# Side-chain swaps in a minibinder for a Streptomyces PIN domain protein

The target is a PIN domain-containing protein from Streptomyces.

Target sequence: MIILDTNILYTGPDNVTTDLLRTIGTSEVERVGLPAVALAELVAHKVVPFRKRYEKAASAWEGVAEDTPWHIPQHLPPVDLTRLDEHWRRRFGEVAETIVGSEDVLHEALVREANLLPPCKLVGEGEGRKGHKVGARDAAIWLTAVEYARRHPEETVYFVSSNTDDFGDGTSYPFPMDKDIEGLVSRDSVSII

Starting binder: MIKIKEGKNGLKIIEVTEENLEEVKEYIKKNPKKLGKEILSILILALSDEEDVKIITFPSRKN

Predicted structure:
């Protein structure tokens, strides 16, 4: 099982890399999986900018309509964000199957963010600023992959991420991530090419 | 042409380009048993234009 972090598919479901992933999955040599939290992030990465562009365009159109001395439509046609969400879920689902983490995984991810435990961290901290706690989704994605590996001892699981800073230097794992992997990894489990 | 190279950590690497992509796809389809660990090398090369990629392996465990 190849389990992908969110950032592996940020280039979208329509490039050379995703064609290879689709081919691997359809050849049945190895399964390609995506944590449900990672899928939600990828879909949001497509839908949120679209919604923001529509909101700006709608506001600009109101100005045009206001300045036009004859009758024109007062509003842009509505958009279907539910249909767009479903479209992108289907597109990413063509590349990878969804791996649903347990409720315990999601709860632990939120607890780790609250306690600033790896992979969670504080960002935006400076002189006079408290900052903002982040990383619950990264923790949920990590713990989903770990949970899958524990539940499937008959399978080799490959967790793939381009975010090398969150997972240590490739030779050790920060607490509590070092405990997450107890009994799961060998000495050569991490590769950076 | 498909070229297989020896990468770091004993991995075999298949170089993927826009020119050989269809040939690499056919190679994967025809050689599924030979490609277990090499599939990761293919993914790493395809992703290497972007940034460093980390792969964490949880090996199978016999009971």
């Amino acid at each position: 099982m190849i389990i992908l972090d969110t950032n592996i598919l940020y280039t979208g479901p329509d490039n050379v890399t995703t064609d290879l992933l689709r081919t691997i999955g359809t050849s049945e040599v190895e399964r390609v999986g995506l944590p449900a939290v990672a899928l939600a992030e990828l879909v949001a990465h497509k839908v949120v900018p679209f919604r923001k562009r529509y909101e700006k365009a709608a506001s600009a159109w109101e100005g045009v309509a206001e300045d036009t001395p004859w009758h024109i439509p007062q509003h842009l046609p509505p958009v279907d964000l539910t249909r767009l969400d479903e479209h992108w879920r289907r597109r990413f689902g063509e590349v990878a199957e969804t791996i649903v983490g347990s409720e315990d995984v999601l709860h632990e991810a939120l607890v780790r963010e609250a306690n600033l435990l790896p992979p969670c961290k504080l960002v935006g901290e400076g002189e006079g600023r408290k900052g903002h706690k982040v990383g619950a989704r990264d923790a949920a994605i990590w713990l989903t992959a770990v949970e899958y590996a524990r539940r499937h001892p008959e399978e080799t699981v490959y967790f793939v991420s381009s975010n090398t800073d969150d997972f240590g230097d490739g030779t050790s794992y920060p607490f509590p991530m070092d405990k997450d992997i107890e009994g799961l990894v060998s000495r050569d489990s991490v590769s950076i090419i | 042409m498909i070229k297989i190279k020896e990468g770091k950590n004993g991995l075999k690497i298949i170089e993927v380009t826009e020119e050989n992509l269809e040939e690499v796809k056919e190679y994967i389809k025809k050689n599924p048993k030979k490609l277990g660990k090499e599939i990761l090398s293919i993914l790493i090369l395809a992703l290497s234009d972007e940034e460093d990629v980390k792969i964490i392996t949880f090996p199978s465990r016999k009971n």

Every structure and binding effect described here is computed, not measured.

## Trial 1: L21Y+I55T+P59E

Binder L21 rests on target V16 and L20, while P59 only grazes the target. Binder I55 lies against target Y158 and V160, its backbone hydrogen-bonded to S191.

The set is predicted to be harmful, so the starting design remains the baseline. No reliable pose emerges. Polar threonine may suit I55's hydrophobic patch poorly, but any of the swaps could be responsible.

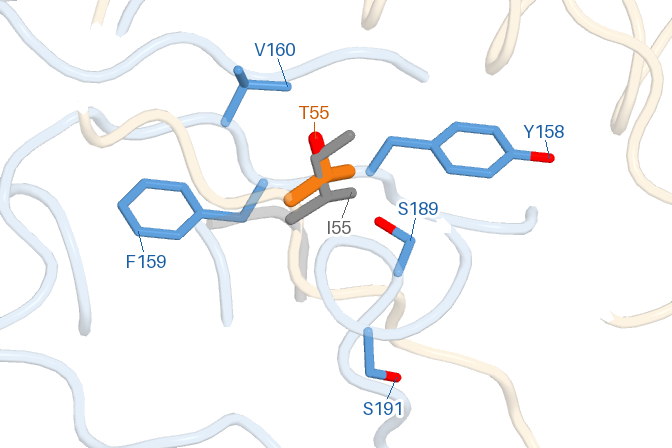
I55T near target Y158, V160 and S191, with the old side chain gray, the new one orange and target residues blue. These views use one predicted model apiece and draw its polar contacts as dashes; the text counts only contacts that most of the models share.

## Trial 2: I44L+E50I+K54L

Binder I44 touches target I193, and E50 has no lasting partner. Binder K54 hydrogen-bonds to the backbones of target S161, T164, F167 and G168, and packs against residues including F167.

These swaps are predicted to be helpful, and all three enter the baseline. L44 loses steady contact, I50 reaches target I8, and L54 keeps the S161 backbone bond and F167 packing. Replacing two charges with hydrophobic side chains plausibly suits these nonpolar partners, though no swap is tested alone.

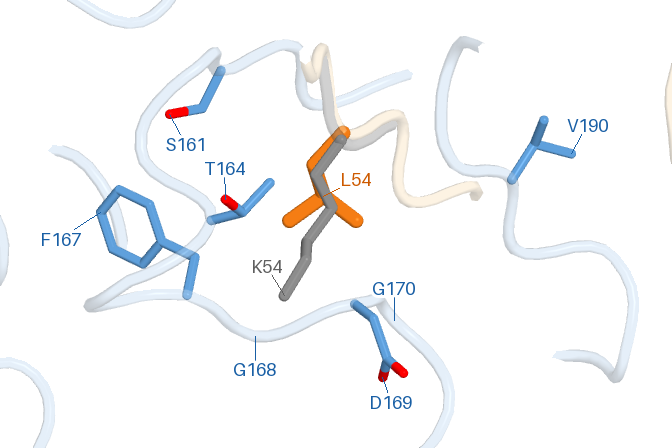
K54L beside target S161, T164, F167 and G168.

## Trial 3: K8E+I39K

Binder K8 brushes target I193, and I39 packs against target I2, E30 and Y158.

The pair is predicted to be harmless, with no real gain, and the baseline stands. E8 has no steady contact, while K39 forms a salt bridge with target E30. That charge pairing may offset the lost packing.

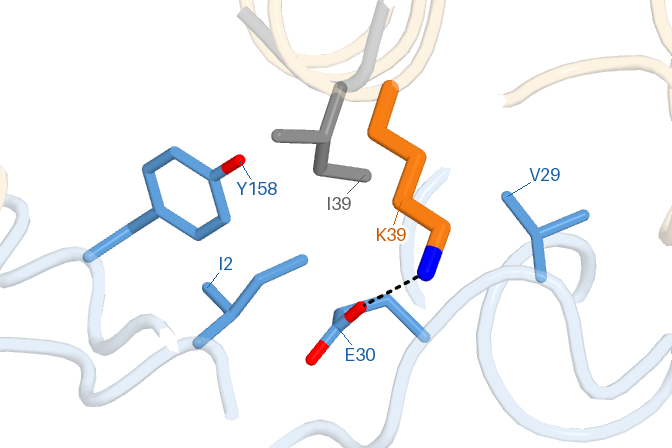
I39K among target I2, V29, E30 and Y158.

## Trial 4: K25Y+L35V+I50V

Binder K25 forms a salt bridge with target D19 and touches T23. Binder L35 grazes target V29, and I50 sits on target I8.

This combination is predicted to be harmful and is dropped. Without a trustworthy pose, the cause is uncertain, although tyrosine gives up the positive charge and both valines shorten hydrophobic side chains.

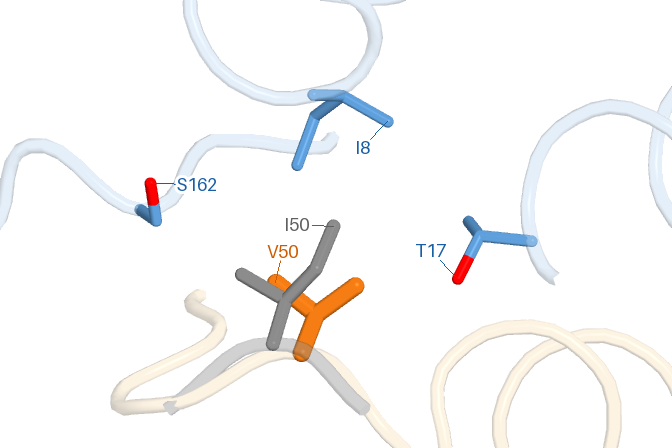
I50V near target I8, T17 and S162.

## Trial 5: G36V+E51K+I55L

Binder G36 and E51 barely reach target V29 and S162, respectively. Binder I55 covers target Y158 and V160.

The prediction is that the trio is harmful, so the baseline holds. V36 gains target Y158 and K51 finds no steady partner. L55 keeps Y158 and has a backbone bond to S191, but loses V160. Isoleucine's shape may fit this strand position better than leucine or threonine, though neither comparison isolates it.

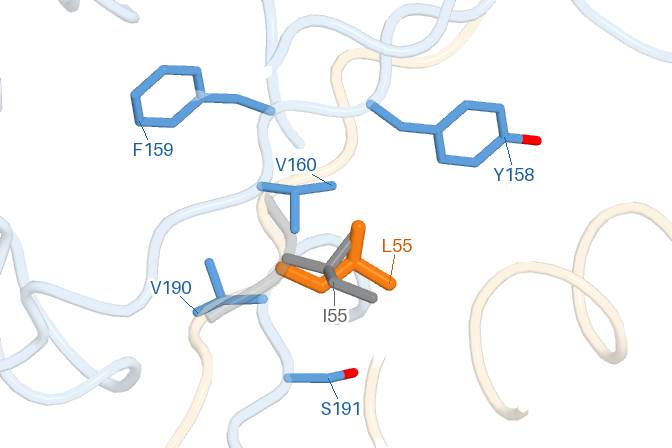
I55L beside target Y158, V160 and S191.

## Trial 6: L40Y+L45S

In the binder's second helix, L40 leans on target Y158 and L45 skims target L20.

The pair is predicted to be very helpful and joins the baseline. Y40 lightly touches target Y158, D188, S189 and S191, while S45 still skims L20. Tyrosine may suit this mixed aromatic and polar surface, but such faint contacts do not explain so large a gain or show which swap provides it.

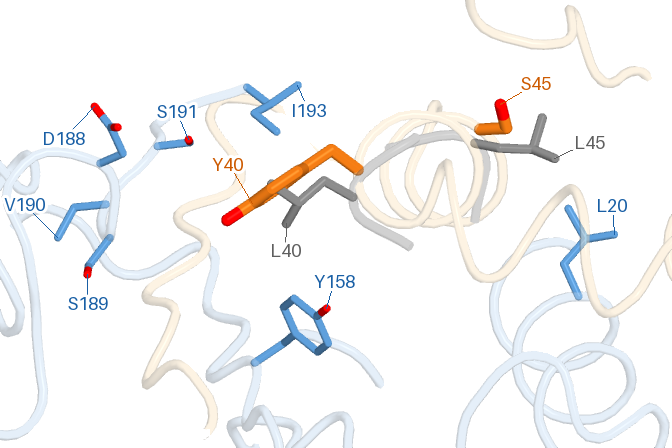
L40Y+L45S with target L20, Y158, D188, S189 and S191.

## Trial 7: K8H+I39F

Binder K8 now has no steady partner, and I39 contacts target E30 and Y158.

These swaps are predicted to be very harmful and are discarded. H8 grazes target I192 and I193, and F39 adds target I2 and V29. Meanwhile, binder P32 and L35 lose their packing on V29. The rigid ring may displace its neighbors where flexible lysine was tolerated, though H8 could also contribute.

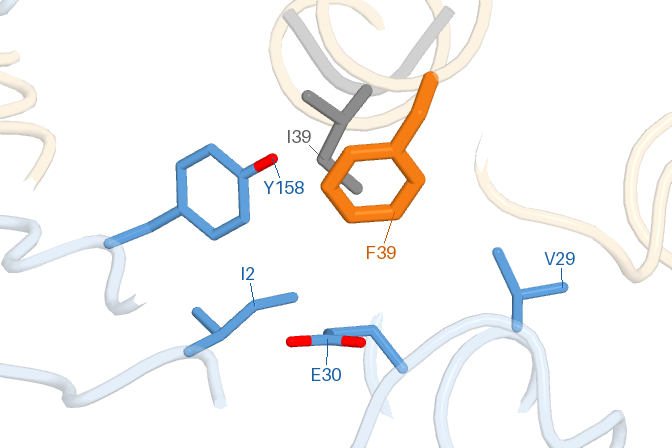
I39F among target I2, V29, E30 and Y158.

## Trial 8: L35F

In the baseline, L35 of the binder's first helix packs against target V29.

This single swap is predicted to be very harmful, so leucine stays. F35 only brushes V29. Both side chains are hydrophobic, which suggests that shape matters here.

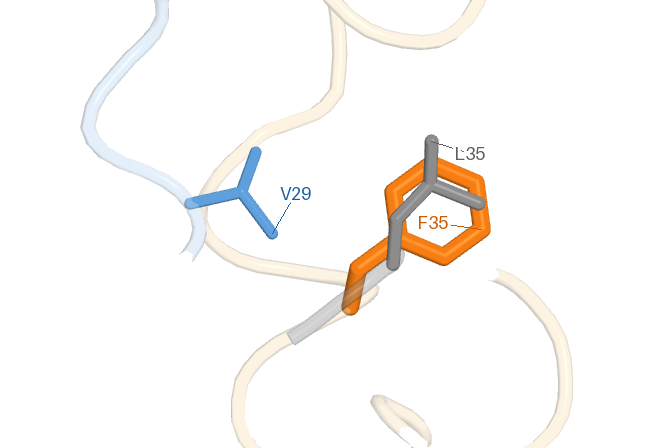
L35F next to target V29.

## Trial 9: L47T

Binder L47, in the second helix, rests on target I8.

Threonine is predicted to be very harmful and is not kept. It makes only glancing contact with target I8, T17, V160 and I193. It is probably too short and polar for this largely hydrophobic site, and it also favors helices less than leucine does.

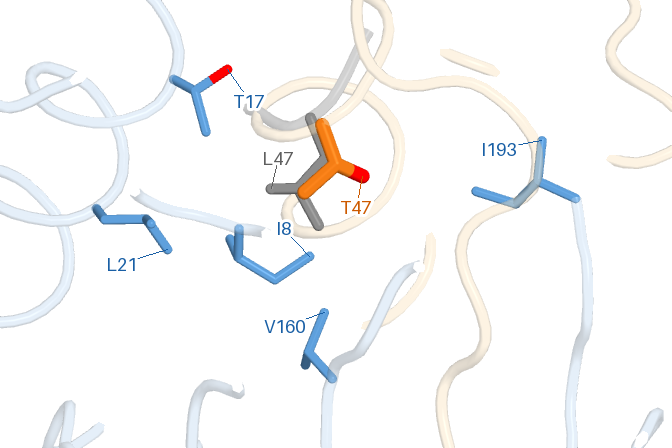
L47T near target I8, T17, V160 and I193.

## Trial 10: L35Y+I50L

Binder L35 sits against target V29, and I50 against target I8.

Together the swaps are predicted to be very harmful, leaving the baseline unchanged. L50 still meets I8, but Y35 has no steady contact. Given the L35F result, the ring is the likelier cause, although L50 may share the blame.

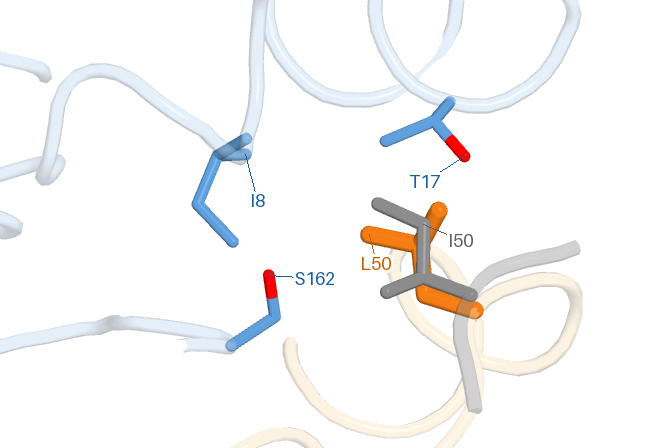
I50L near target I8, T17 and S162.

## Trial 11: P32A

Binder P32, in the first helix, touches target V29.

Alanine is predicted to be helpful and enters the baseline. A32 packs against target S27, and binder K25 regains its salt bridge with target D19, although binder V53 and I55 lose backbone bonds to target I193 and S191. Alanine restores the backbone NH that proline lacks, which may let the helix settle more favorably.

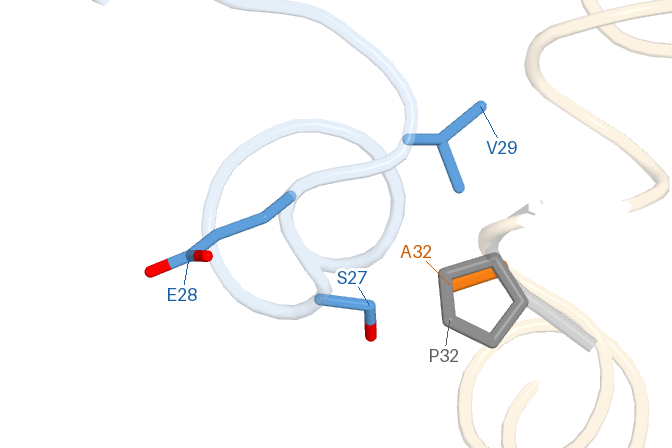
P32A beside target S27, E28 and V29.

## Trial 12: V53A

Binder V53, just before the third strand, lightly contacts target V160, S161, I192 and I193.

The smaller residue is predicted to be harmful, so valine remains. A53 gains packing and a backbone bond with target I193, but binder I55 loses target V160 and Y40 loses target V190. Valine may help position the neighboring strand.

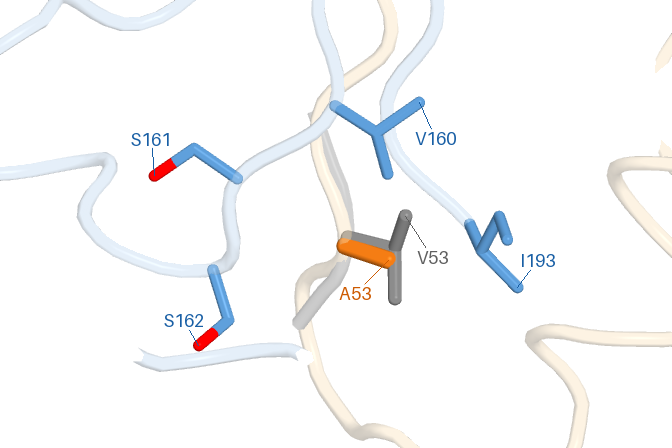
V53A near target V160, S161 and I193.

## Trial 13: I28V+F58M

Binder I28 lies on target T23 and I24. Binder F58 nestles among target W142, A149, V157, I181, L184 and V185, with a backbone bond to V157.

The pair is predicted to be very harmful and is set aside. V28 loses I24. M58 keeps the backbone bond and gains A145 and V146, but loses W142 and I181. Either swap could matter, since valine has less reach and methionine lacks a ring to fill the pocket.

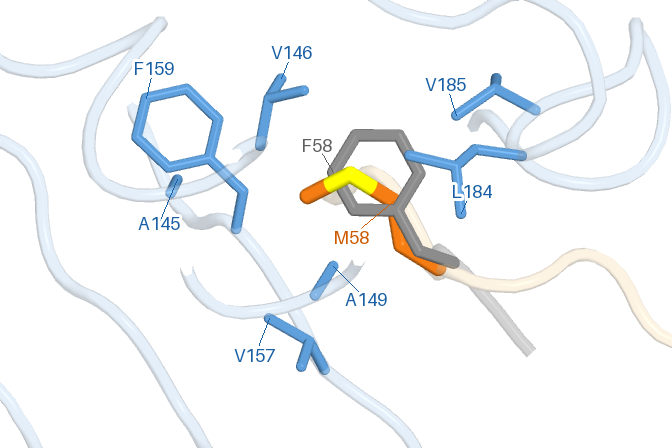
F58M among target A145, V146, A149, V157, L184 and V185.

## Trial 14: L43M+L44F

In the binder's second helix, L43 packs against target I2 and L44 grazes target I192.

The predicted effect is very harmful, and both leucines stay. M43 adds target Y158 and F44 meets target S191 and I193, but binder L35 loses target V29 and Y40 loses target V190. The new side chains may shift the helices, though the contacts leave the size of the penalty unexplained.

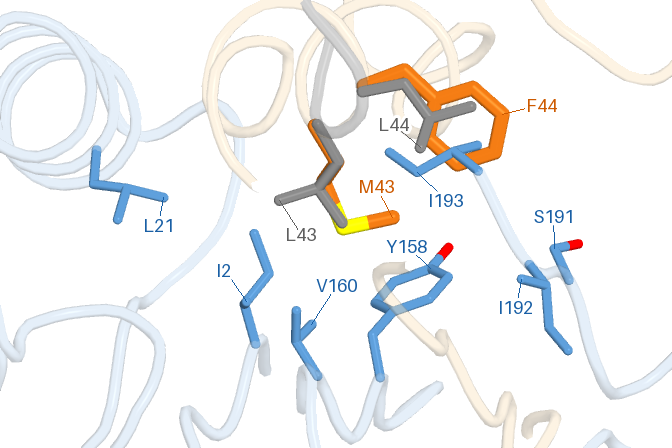
L43M+L44F near target I2, Y158, S191 and I193.

## Trial 15: G36L

Binder G36, in the first helix, barely reaches target V29.

Leucine is predicted to be harmful, so glycine stays. L36 also only brushes V29, while binder I39 loses target E30 and I55 loses target V160. Added bulk here may disturb neighboring contacts, which would also fit the trial containing G36V.

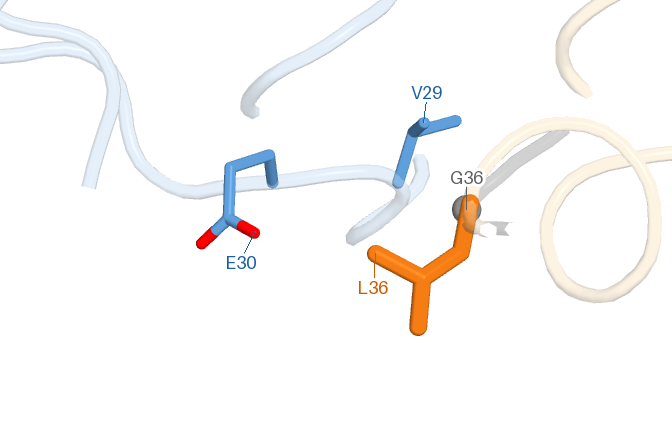
G36L next to target V29 and E30.

## Trial 16: I28R

Binder I28 packs against T23 and I24 on a target helix.

Arginine is predicted to be very harmful and is rejected. No dependable pose results, so there are no new contacts to read. A long, charged side chain probably fits poorly where isoleucine covers target I24, a contact that valine also loses.

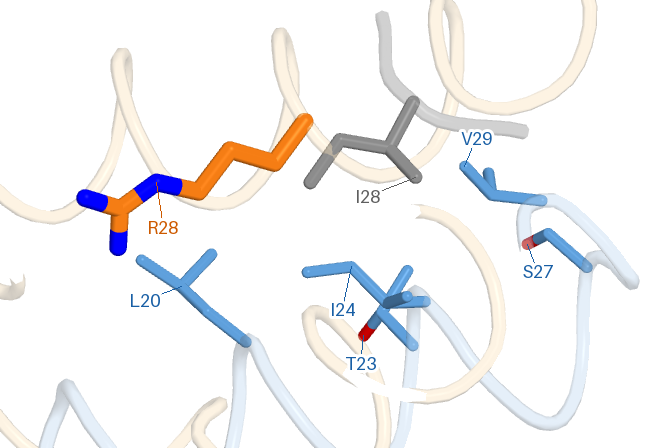
I28R, laid onto the baseline's pose, near target L20, T23, I24 and S27.

## The resulting design

The best design is the baseline from trial 11, carrying P32A+L40Y+I44L+L45S+E50I+K54L. It has a confidently modelled interface and is predicted to bind far better than the start.

Final binder: MIKIKEGKNGLKIIEVTEENLEEVKEYIKKNAKKLGKEIYSILLSALSDIEDVLIITFPSRKN

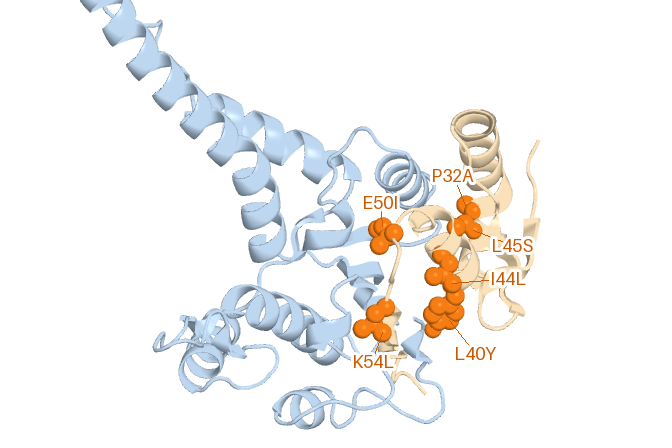
The whole final complex, with the target pale blue, the binder pale orange and side chains that differ from the start as orange spheres.

## What this target wants

The predictions favor a binder strand, residues 54–58, that forms backbone bonds with target V157, F159, S161, V190 and I192. Its side chains are mostly hydrophobic: L54 on target F167, I55 on Y158 and V160, I56 on F159 and Y173, and aromatic F58 in the W142 pocket.

Elsewhere, they favor aliphatic side chains: binder I28 on target I24, L35 on V29, L43 on I2, and L47 and I50 near I8. Small residues suit binder positions 32 and 36, and valine suits 53. Binder Y40, which ends up against target Y158, V190 and I192, is favored together with S45. Charge appears acceptable beside a complementary partner, as with binder K25 and target D19.

The predictions argue against a ring at binder position 35, arginine at 28, threonine at 47, alanine at 53 and leucine at 36. Rings at 39 and 44 and methionine at 58 are also suspect, though tested only in pairs. Added contacts often come at a neighbor's expense, so judge each swap across the whole interface.